The target was a bacterial thioesterase: MEPSAGDARCFGCGPENEAGLHLDFRQTGTTTVECIYIVPAHLCGGPRTVHGGIQATILDEALGKAAQAGFADGPRRRIVTAEFSLRYRRPAPLGEPLTARAELVRVEGANVFVRGALFGSDGTELTTAEARWKVTGLAEE

The starting antibody Fv, numbered sequentially along each chain, was: VH: QVQLQESGPGLVAPSQSLSITCTVSGFSLTSYTVNWVRQPPGKGLEWLGMIGLAGNAKYNSALKSRLSISKDNSKSQVFLKMNSLHTDDTARYYCARADKDIMDYWGQGTTLTVSS VL: DIVLTQSPASLSASVGETVTITCRASGNIGTKLAWYQQKQGKSPQLLVYSASNLADGVPSRFSGSGSGTQYSLKINSLQPEDFGSYYCQHYYKTPRTFGGGTKLEIK

The two are predicted to dock like this:
């Protein structure tokens, strides 16, 4: 399954942003998305660990893709992050596959609630995230 | 307690339209999707479609041109409409709640007979 | 569309026996498979989700297994209340599809 396309120059998933992460999300259910990503060494926070801000970028993209998944097969919506929180539970290692997962939790009017997490290669939950996104209109084509 | 209850016309003539209402309680349509499934007499289960959290519907490929699924979150109701009925559409029609795509609670179903 | 082929279409067994029902998918469904039990005149009830996880309240004599395209439901020590029809169903993508069903009759 394919999630909706993002901005070509987005830092997280944009294919035309040479400095970006080039995250490649796939839709794994009606309301769920996933990306497997190996974080390169230059994005370190500590000697062998992923910078907390890079983890936040990965999870922000996951949560946005999950939010947009609720509108699949209809007009693409313009949605923006209204609230975003993270909890860093364990260090995220560089140089090995990490799995980012996110799901749409509920939709109440214009408010879209999503949650996600980053997992190590052994399935350990490394960082969790919750967000409220807001629908502000239809997306431009 | 989670409950779903289907309500429909029972008997309809060919070429007319079907409208069935699924009334739900014990959960919110803002947090759970609802699927429609039918079962012709003596036969297996056939998925018809679903209504998502944001109100977008998805349909069985073969029936898509004849189906419309919608909901009203404030009334706790999901609606199934089917046009251009055939005798082959005679079946028991169910609505079912899905938790992350898994249909965990089903209504009792309502029988539709399409006959002249 | 993913086609699920269920076998056998019917079977008879005695109380206390072990039976296995199979479900083959026309493409990889990533363990996104559920099993339902339907007793005569009743609505389907969820037995198993994610190929191997028992739904709440389902007796441990039921077990599901499989991956990729091959899945099975096993009922150990068959009880009188286990007769009825069993359906596999995938939720890997839309449209969802069901297997053709297996009618289990108790001798």
């Amino acid at each position: 399954m394919e999630p909706s396309a993002g901005d070509a120059r987005c830092f997280g998933c944009g294919p035309e942003n040479e400095a970006g992460l080039h995250l490649d999300f796939r839709q794994t259910g009606t309301t769920t998305v996933e990306c497997i990503y190996i974080v390169p060494a230059h994005l370190c926070g500590g000697p062998r660990t992923v910078h907390g801000g890079i983890q936040a970028t990965i999870l922000d993209e996951a949560l946005g893709k999950a939010a947009q998944a609720g509108f699949a097969d209809g007009p693409r919506r313009r949605i923006v992050t209204a609230e975003f929180s993270l909890r860093y539970r364990r260090p995220a290692p560089l140089g090995e596959p990490l799995t980012a997962r996110a799901e749409l939790v509920r939709v109440e009017g214009a408010n879209v609630f999503v949650r996600g997490a980053l997992f190590g290669s052994d399935g350990t939950e490394l960082t969790t995230a919750e967000a409220r996104w807001k629908v502000t209109g239809l997306a431009e084509e | 307690q989670v409950q779903l209850q289907e309500s429909g016309p029972g008997l309809v003539a060919p070429s007319q339209s079907l409208s069935i209402t699924c009334t739900v309680s014990g959960f919110s349509l803002t947090s759970y999707t609802v699927n429609w499934v039918r079962q012709p007499p003596g036969k297996g289960l056939e998925w018809l479609g679903m209504i998502g959290l944001a109100g977008n519907a998805k349909y069985n490929s073969a029936l898509k041109s004849r189906l419309s699924i919608s909901k009203d979150n404030s009334k706790s109701q999901v609606f199934l409409k089917m046009n251009s009925l055939h005798t082959d559409d005679t079946a028991r029609y169910y609505c079912a709640r899905a938790d992350k795509d898994i249909m965990d609670y089903w209504g009792q179903g309502t029988t539709l007979t399409v006959s002249s | 569309d993913i086609v699920l082929t269920q076998s056998p279409a019917s079977l008879s067994a005695s109380v206390g026996e072990t039976v296995t029902i199979t479900c083959r998918a026309s493409g990889n469904i990533g363990t996104k498979l559920a099993w339902y039990q339907q007793k005569q005149g009743k609505s389907p009830q969820l037995l198993v989700y994610s190929a191997s996880n028992l739904a709440d309240g389902v007796p441990s004599r039921f077990s599901g297994s499989g991956s990729g395209t091959q899945y099975s439901l096993k009922i150990n020590s068959l009880q009188p209340e286990d007769f009825g029809s069993y359906y596999c169903q995938h939720y890997y993508k839309t449209p969802r599809t069901f297997g053709g069903g297996t009618k289990l009759e108790i001798k």

All structures and changes in binding described here were computed, not measured.

Round 1 made the light-chain swaps Y92H/R96Y in CDR-L3. Tyr92 had grazed target Met1, and Arg96 had hydrogen-bonded to target Thr30. The variant ranked better and became the reference. His92 had no stable contact and Tyr96 only brushed Thr30, but light-chain Lys32 gained a hydrogen bond to the target Thr28 backbone, and heavy-chain Ala54 settled against target Gly70. The benefit may have been indirect, and neither swap could be credited alone.

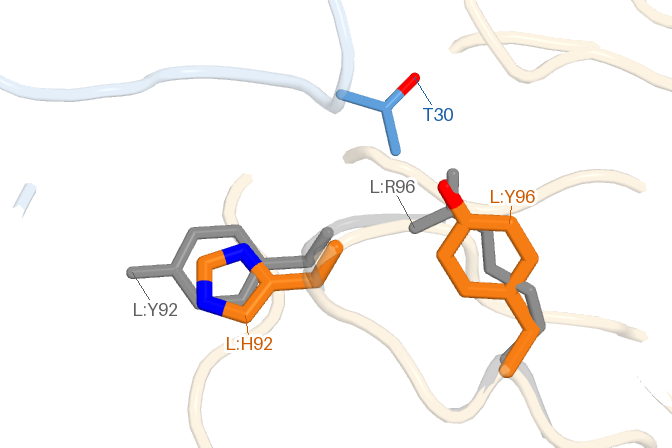
Light-chain Y92H/R96Y near target Thr30, with old side chains in gray, new ones in orange and target residues in blue. In every panel, a dashed line is a polar contact in that particular model; the description keeps to bonds found in a majority of the models.

Round 2 combined heavy-chain K58A with light-chain K32F. Lys58, in CDR-H2, had formed a salt bridge with target Asp73, while Lys32, in CDR-L1, had bonded to the target Thr28 backbone. The design ranked far worse and could not be placed reliably on the target. Neither replacement could supply lysine's charge or side-chain hydrogen bonds, so either loss may have mattered.

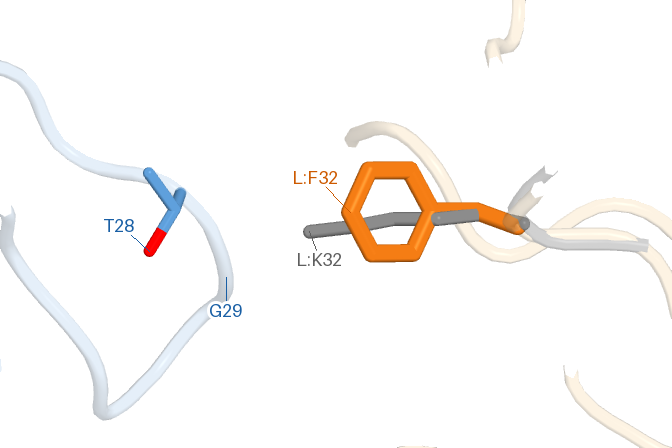
Light-chain K32F overlaid on the earlier pose, beside target Thr28 and Gly29.

Heavy-chain N56S/D101K came next. Asn56, in CDR-H2, had hydrogen-bonded to the target Gly70 backbone. Asp101, in CDR-H3, had nestled against target Thr30, bonding to both its backbone and side chain. Predicted affinity was much lower, with no dependable binding mode. Lysine could not accept hydrogen bonds as aspartate did, making it a plausible cause, though it was not tested alone.

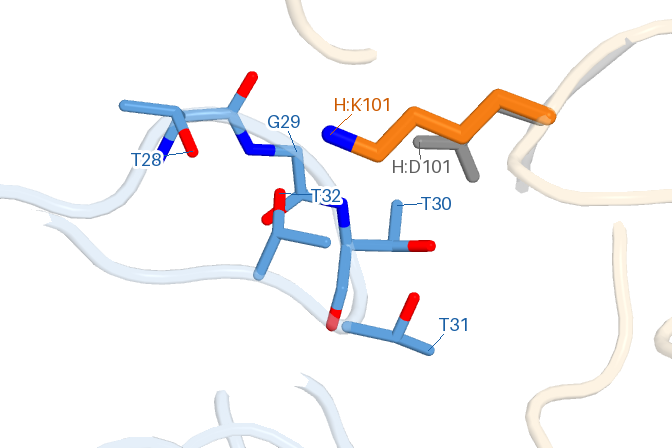
Heavy-chain D101K superimposed on the earlier pose, with target Thr28 through Thr32.

Round 4 tried heavy-chain K100N in CDR-H3. Lys100 had made a salt bridge with target Glu103, while also lying near the like-charged target Arg115. The modelled interface deteriorated. Asn100 only skimmed target Thr31, Thr32 and Glu103, suggesting that the salt bridge was worth more than any relief from repulsion.

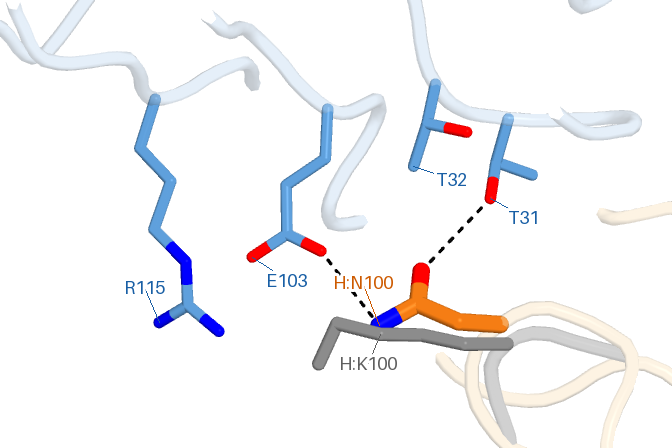
Heavy-chain K100N among target Thr31, Thr32, Glu103 and Arg115.

In round 5, heavy-chain D101E lengthened the acidic side chain that had gripped target Thr30. The swap was predicted to be very harmful. Glu101 still bonded to the Thr30 backbone but lost the side-chain hydrogen bond and the close packing. With the charge unchanged, the likely problem was geometry: one extra methylene appeared to spoil the fit.

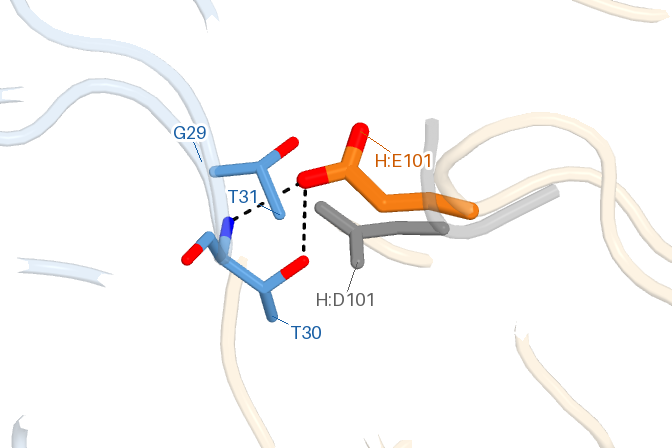
Heavy-chain D101E next to target Gly29, Thr30 and Thr31.

Round 6 tested heavy-chain L53P/D101E, changing both the CDR-H2 leucine that rested on target Leu104 and the aspartate at target Thr30. It ranked far worse, and its placement was uncertain. Proline can distort a loop, but D101E had already done badly alone, so proline's share was unknown.

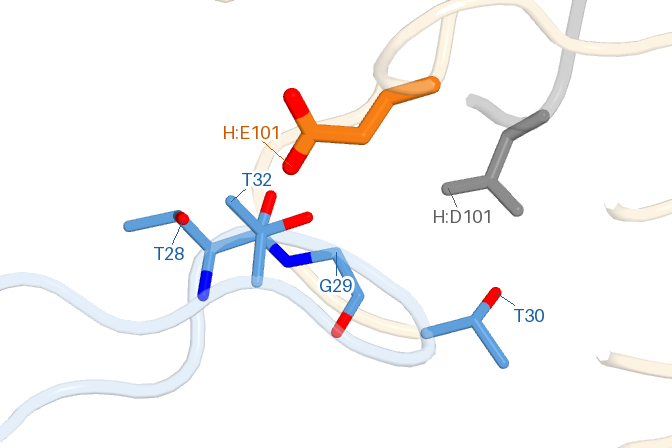
Heavy-chain D101E with target Thr28, Gly29, Thr30 and Thr32.

Heavy-chain L53F/D101L altered the same contacts with target Leu104 and Thr30 in round 7. Predicted affinity was again far lower, and no convincing complex emerged. Leucine at 101 was close to aspartate in shape but lacked its hydrogen-bonding oxygens. That could explain the result regardless of whether Phe53 fitted.

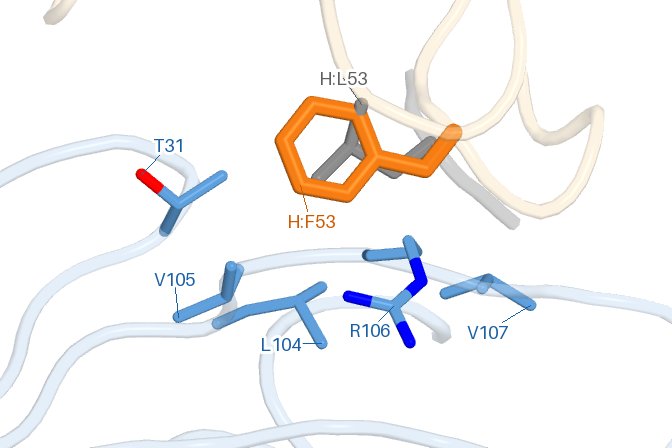
Heavy-chain L53F laid over the earlier pose, near target Thr31 and Leu104 through Val107.

Round 8 applied heavy-chain N56L/K58E to the residues that had bonded to the target Gly70 backbone and paired with target Asp73. The modelled interface deteriorated sharply, leaving no trustworthy pose. Glu58 would have put a negative charge opposite Asp73, a likely source of repulsion, although the effect of Leu56 could not be separated out.

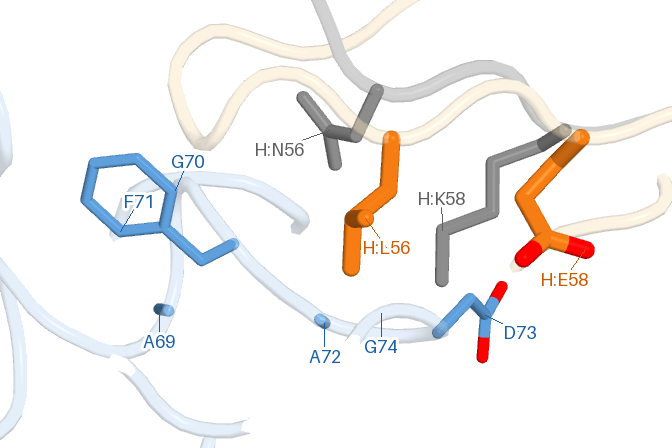
Heavy-chain N56L/K58E placed on the earlier pose, alongside target Ala69 through Gly74.

With heavy-chain L53I/D101S, round 9 revisited the leucine against target Leu104 and the aspartate bonded to target Thr30. The pair was predicted to be strongly harmful, and the docking was unreliable. Serine may have been too short to reproduce aspartate's bonds, and isoleucine's earlier branching may also have changed the packing.

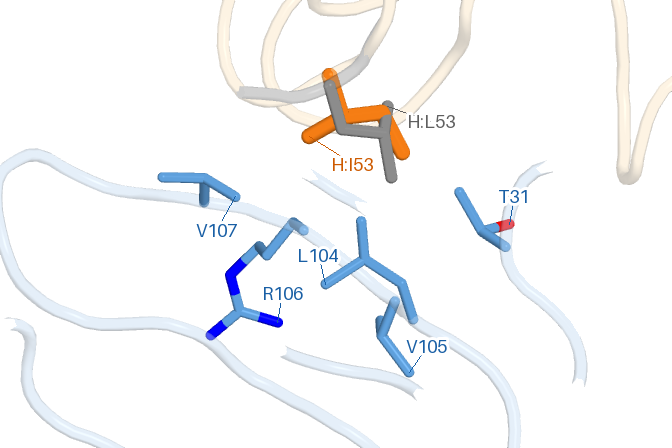
Heavy-chain L53I facing target Thr31 and Leu104 through Val107.

Round 10 joined heavy-chain N56S/K100N, at the hydrogen bond to target Gly70 and the salt bridge to target Glu103. The design ranked worse. Ser56 preserved the bond to the Gly70 backbone, whereas Asn100 again made only glancing contacts. The resemblance to round 4 pointed to the missing salt bridge, and also suggested that D101K had been the main problem in round 3.

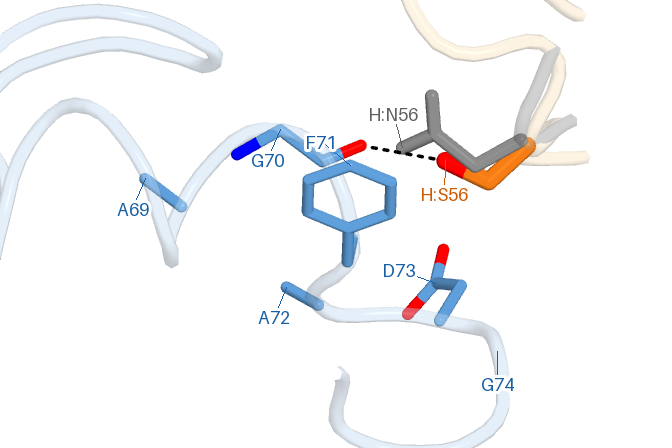
Heavy-chain N56S beside target Ala69 through Gly74.

In round 11, heavy-chain A54M enlarged a CDR-H2 residue that had been tucked against target Gly70, Phe71 and Val107. Predicted affinity was much lower, and the Fv found no well-defined position. Methionine suited the nonpolar surroundings chemically, so the probable obstacle was lack of room.

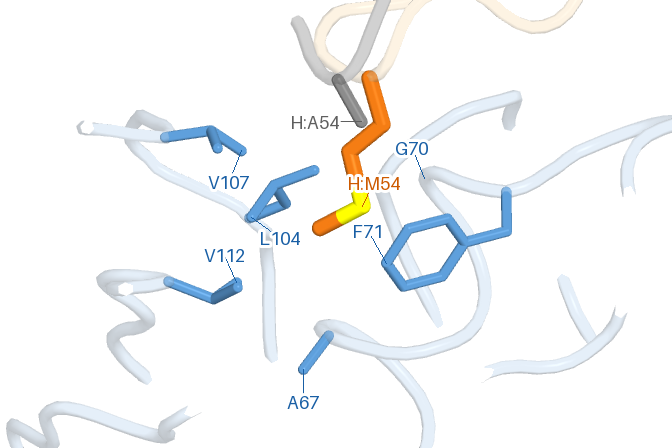
Heavy-chain A54M surrounded by target Ala67, Gly70, Phe71, Leu104, Val107 and Val112.

Round 12 paired heavy-chain D101G with light-chain Y96H. Both old residues had faced target Thr30, Asp101 closely and Tyr96 only lightly. The variant ranked far worse, without a credible pose. Glycine removed the bonding side chain altogether and may have loosened CDR-H3, while the contribution of His96 remained unclear.

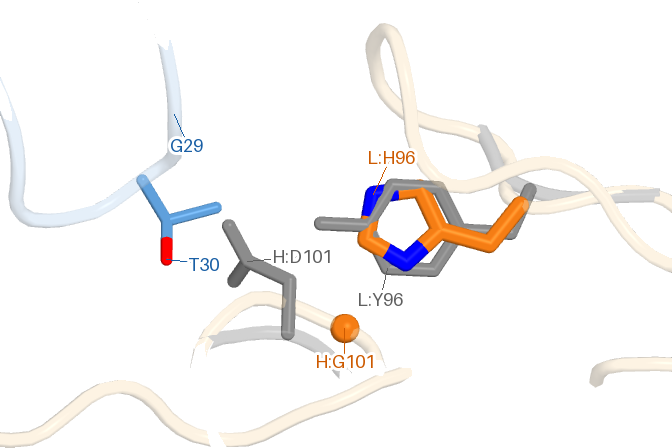
Heavy-chain D101G and light-chain Y96H overlaid on the earlier pose, near target Gly29 and Thr30.

Round 13 made heavy-chain L53E alone, replacing the side chain that had leaned on target Leu104. This was predicted to be very harmful, and no reliable arrangement was found. A carboxylate was probably costly to strip of water against a hydrophobic neighbour.

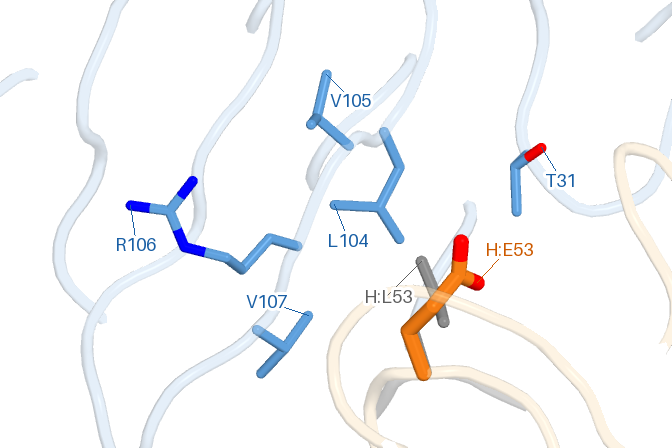
Heavy-chain L53E superimposed on the earlier pose, with target Thr31 and Leu104 through Val107.

Round 14 combined heavy-chain N56F with light-chain H92D. Asn56 had bonded to the target Gly70 backbone, and His92 had lacked a lasting contact. The modelled interface improved, and this design became the reference. Phe56 lay against target Phe71, Asp73, Gly74 and Pro75, while Asp92 still had no regular partner. Broad aromatic packing plausibly outweighed the lost hydrogen bond, but neither swap was isolated.

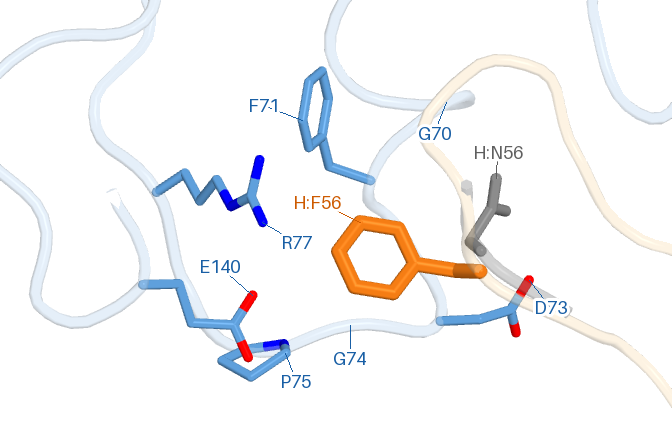
Heavy-chain N56F near target Gly70, Phe71, Asp73, Gly74, Pro75, Arg77 and Glu140.

In round 15, heavy-chain T33I changed a CDR-H1 residue that had made no consistent contact with the target. Predicted affinity was higher, and the swap was carried into a new reference. Ile33 pressed against target Thr30, and light-chain Tyr96 now hydrogen-bonded to that same residue. Heavy-chain Leu53 also traded contact with target Thr31 for target Arg106. The larger, nonpolar side chain probably filled spare space beside Thr30.

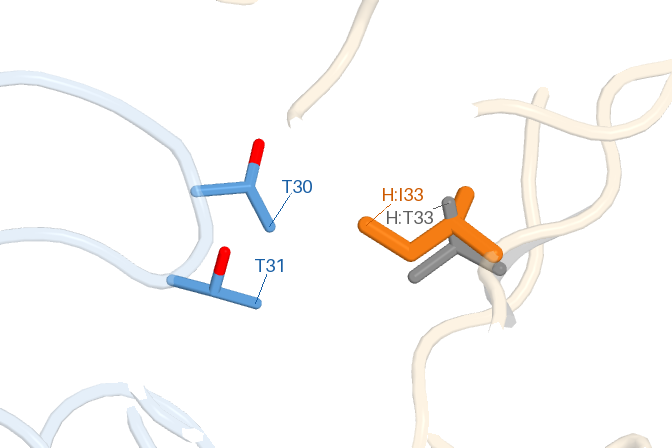
Heavy-chain T33I beside target Thr30 and Thr31.

Round 16 tried heavy-chain L53G, removing a side chain that by then touched target Leu104, Arg106 and Val107. The design ranked far worse, and its binding mode was unresolved. Together with L53E, this suggested that the position needed nonpolar bulk, though glycine's flexibility may also have contributed.

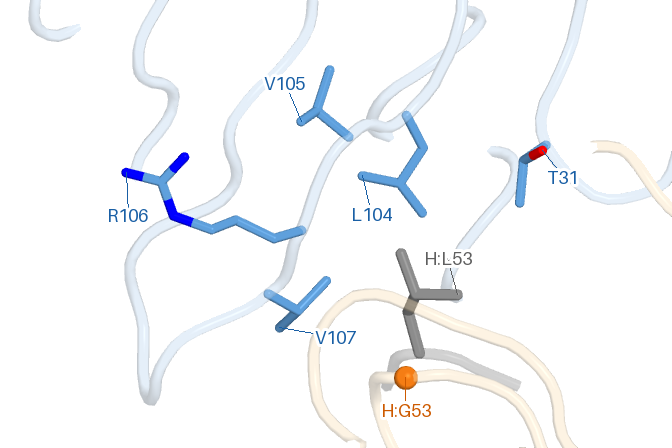
Heavy-chain L53G laid over the earlier pose, near target Thr31 and Leu104 through Val107.

Round 17 tested heavy-chain S31V/K100N. Ser31, in CDR-H1, had grazed target Val105 and Arg106, and Lys100 had kept its salt bridge to target Glu103. The modelled interface deteriorated greatly. Val31 lay against Arg106, but heavy-chain Leu53 lost its contact there, and Asn100 only brushed target Thr32 and Glu103. The lost salt bridge probably hurt again, and valine may have added to the damage by competing with Leu53.

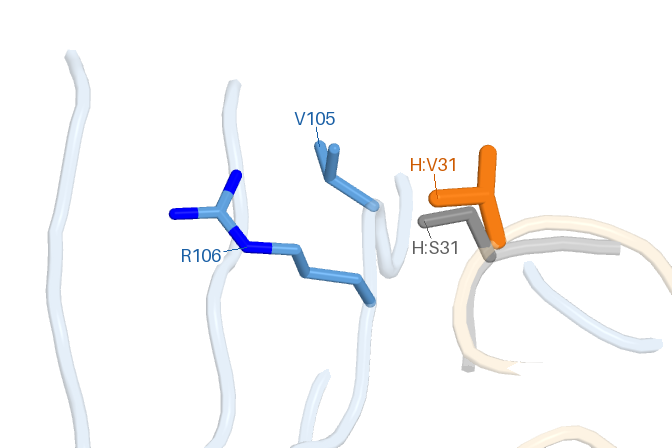
Heavy-chain S31V next to target Val105 and Arg106.

The best design overall came from round 15, carrying heavy-chain T33I/N56F and light-chain Y92D/R96Y. It ranked far better than the start, with moderate confidence in its predicted interface.

Its sequence was: VH: QVQLQESGPGLVAPSQSLSITCTVSGFSLTSYIVNWVRQPPGKGLEWLGMIGLAGFAKYNSALKSRLSISKDNSKSQVFLKMNSLHTDDTARYYCARADKDIMDYWGQGTTLTVSS VL: DIVLTQSPASLSASVGETVTITCRASGNIGTKLAWYQQKQGKSPQLLVYSASNLADGVPSRFSGSGSGTQYSLKINSLQPEDFGSYYCQHYDKTPYTFGGGTKLEIK

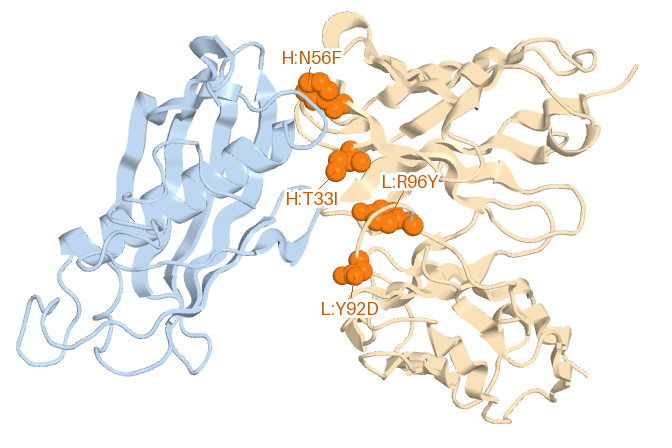
The whole final complex, with the target in pale blue, the binder in pale orange and side chains that differ from the start as orange spheres.

The predictions favored a close, partly polar fit around target Thr30. Heavy-chain Asp101 supplied hydrogen bonds that even glutamate could not fully reproduce, and heavy-chain Ile33 added helpful nonpolar packing beside Met50 of the same chain. Light-chain Tyr96 also bonded to target Thr30, and light-chain Lys32 to the target Thr28 backbone, though neither was tested alone.

Along the target's Leu104 to Val107 strand and around its Phe71, the models preferred hydrophobic heavy-chain residues of the appropriate size: leucine at 53, a small alanine at 54 and probably an aromatic ring at 56. Heavy-chain Thr30, never varied, made a backbone hydrogen bond with target Val107. Positive charges were favored opposite the target's acids, clearly for heavy-chain Lys100 at Glu103 and more tentatively for heavy-chain Lys58 at Asp73.

The heavy-chain changes to avoid, according to these predictions, were replacing Asp101, enlarging Ala54, putting an acid or glycine at 53, and giving up either salt bridge.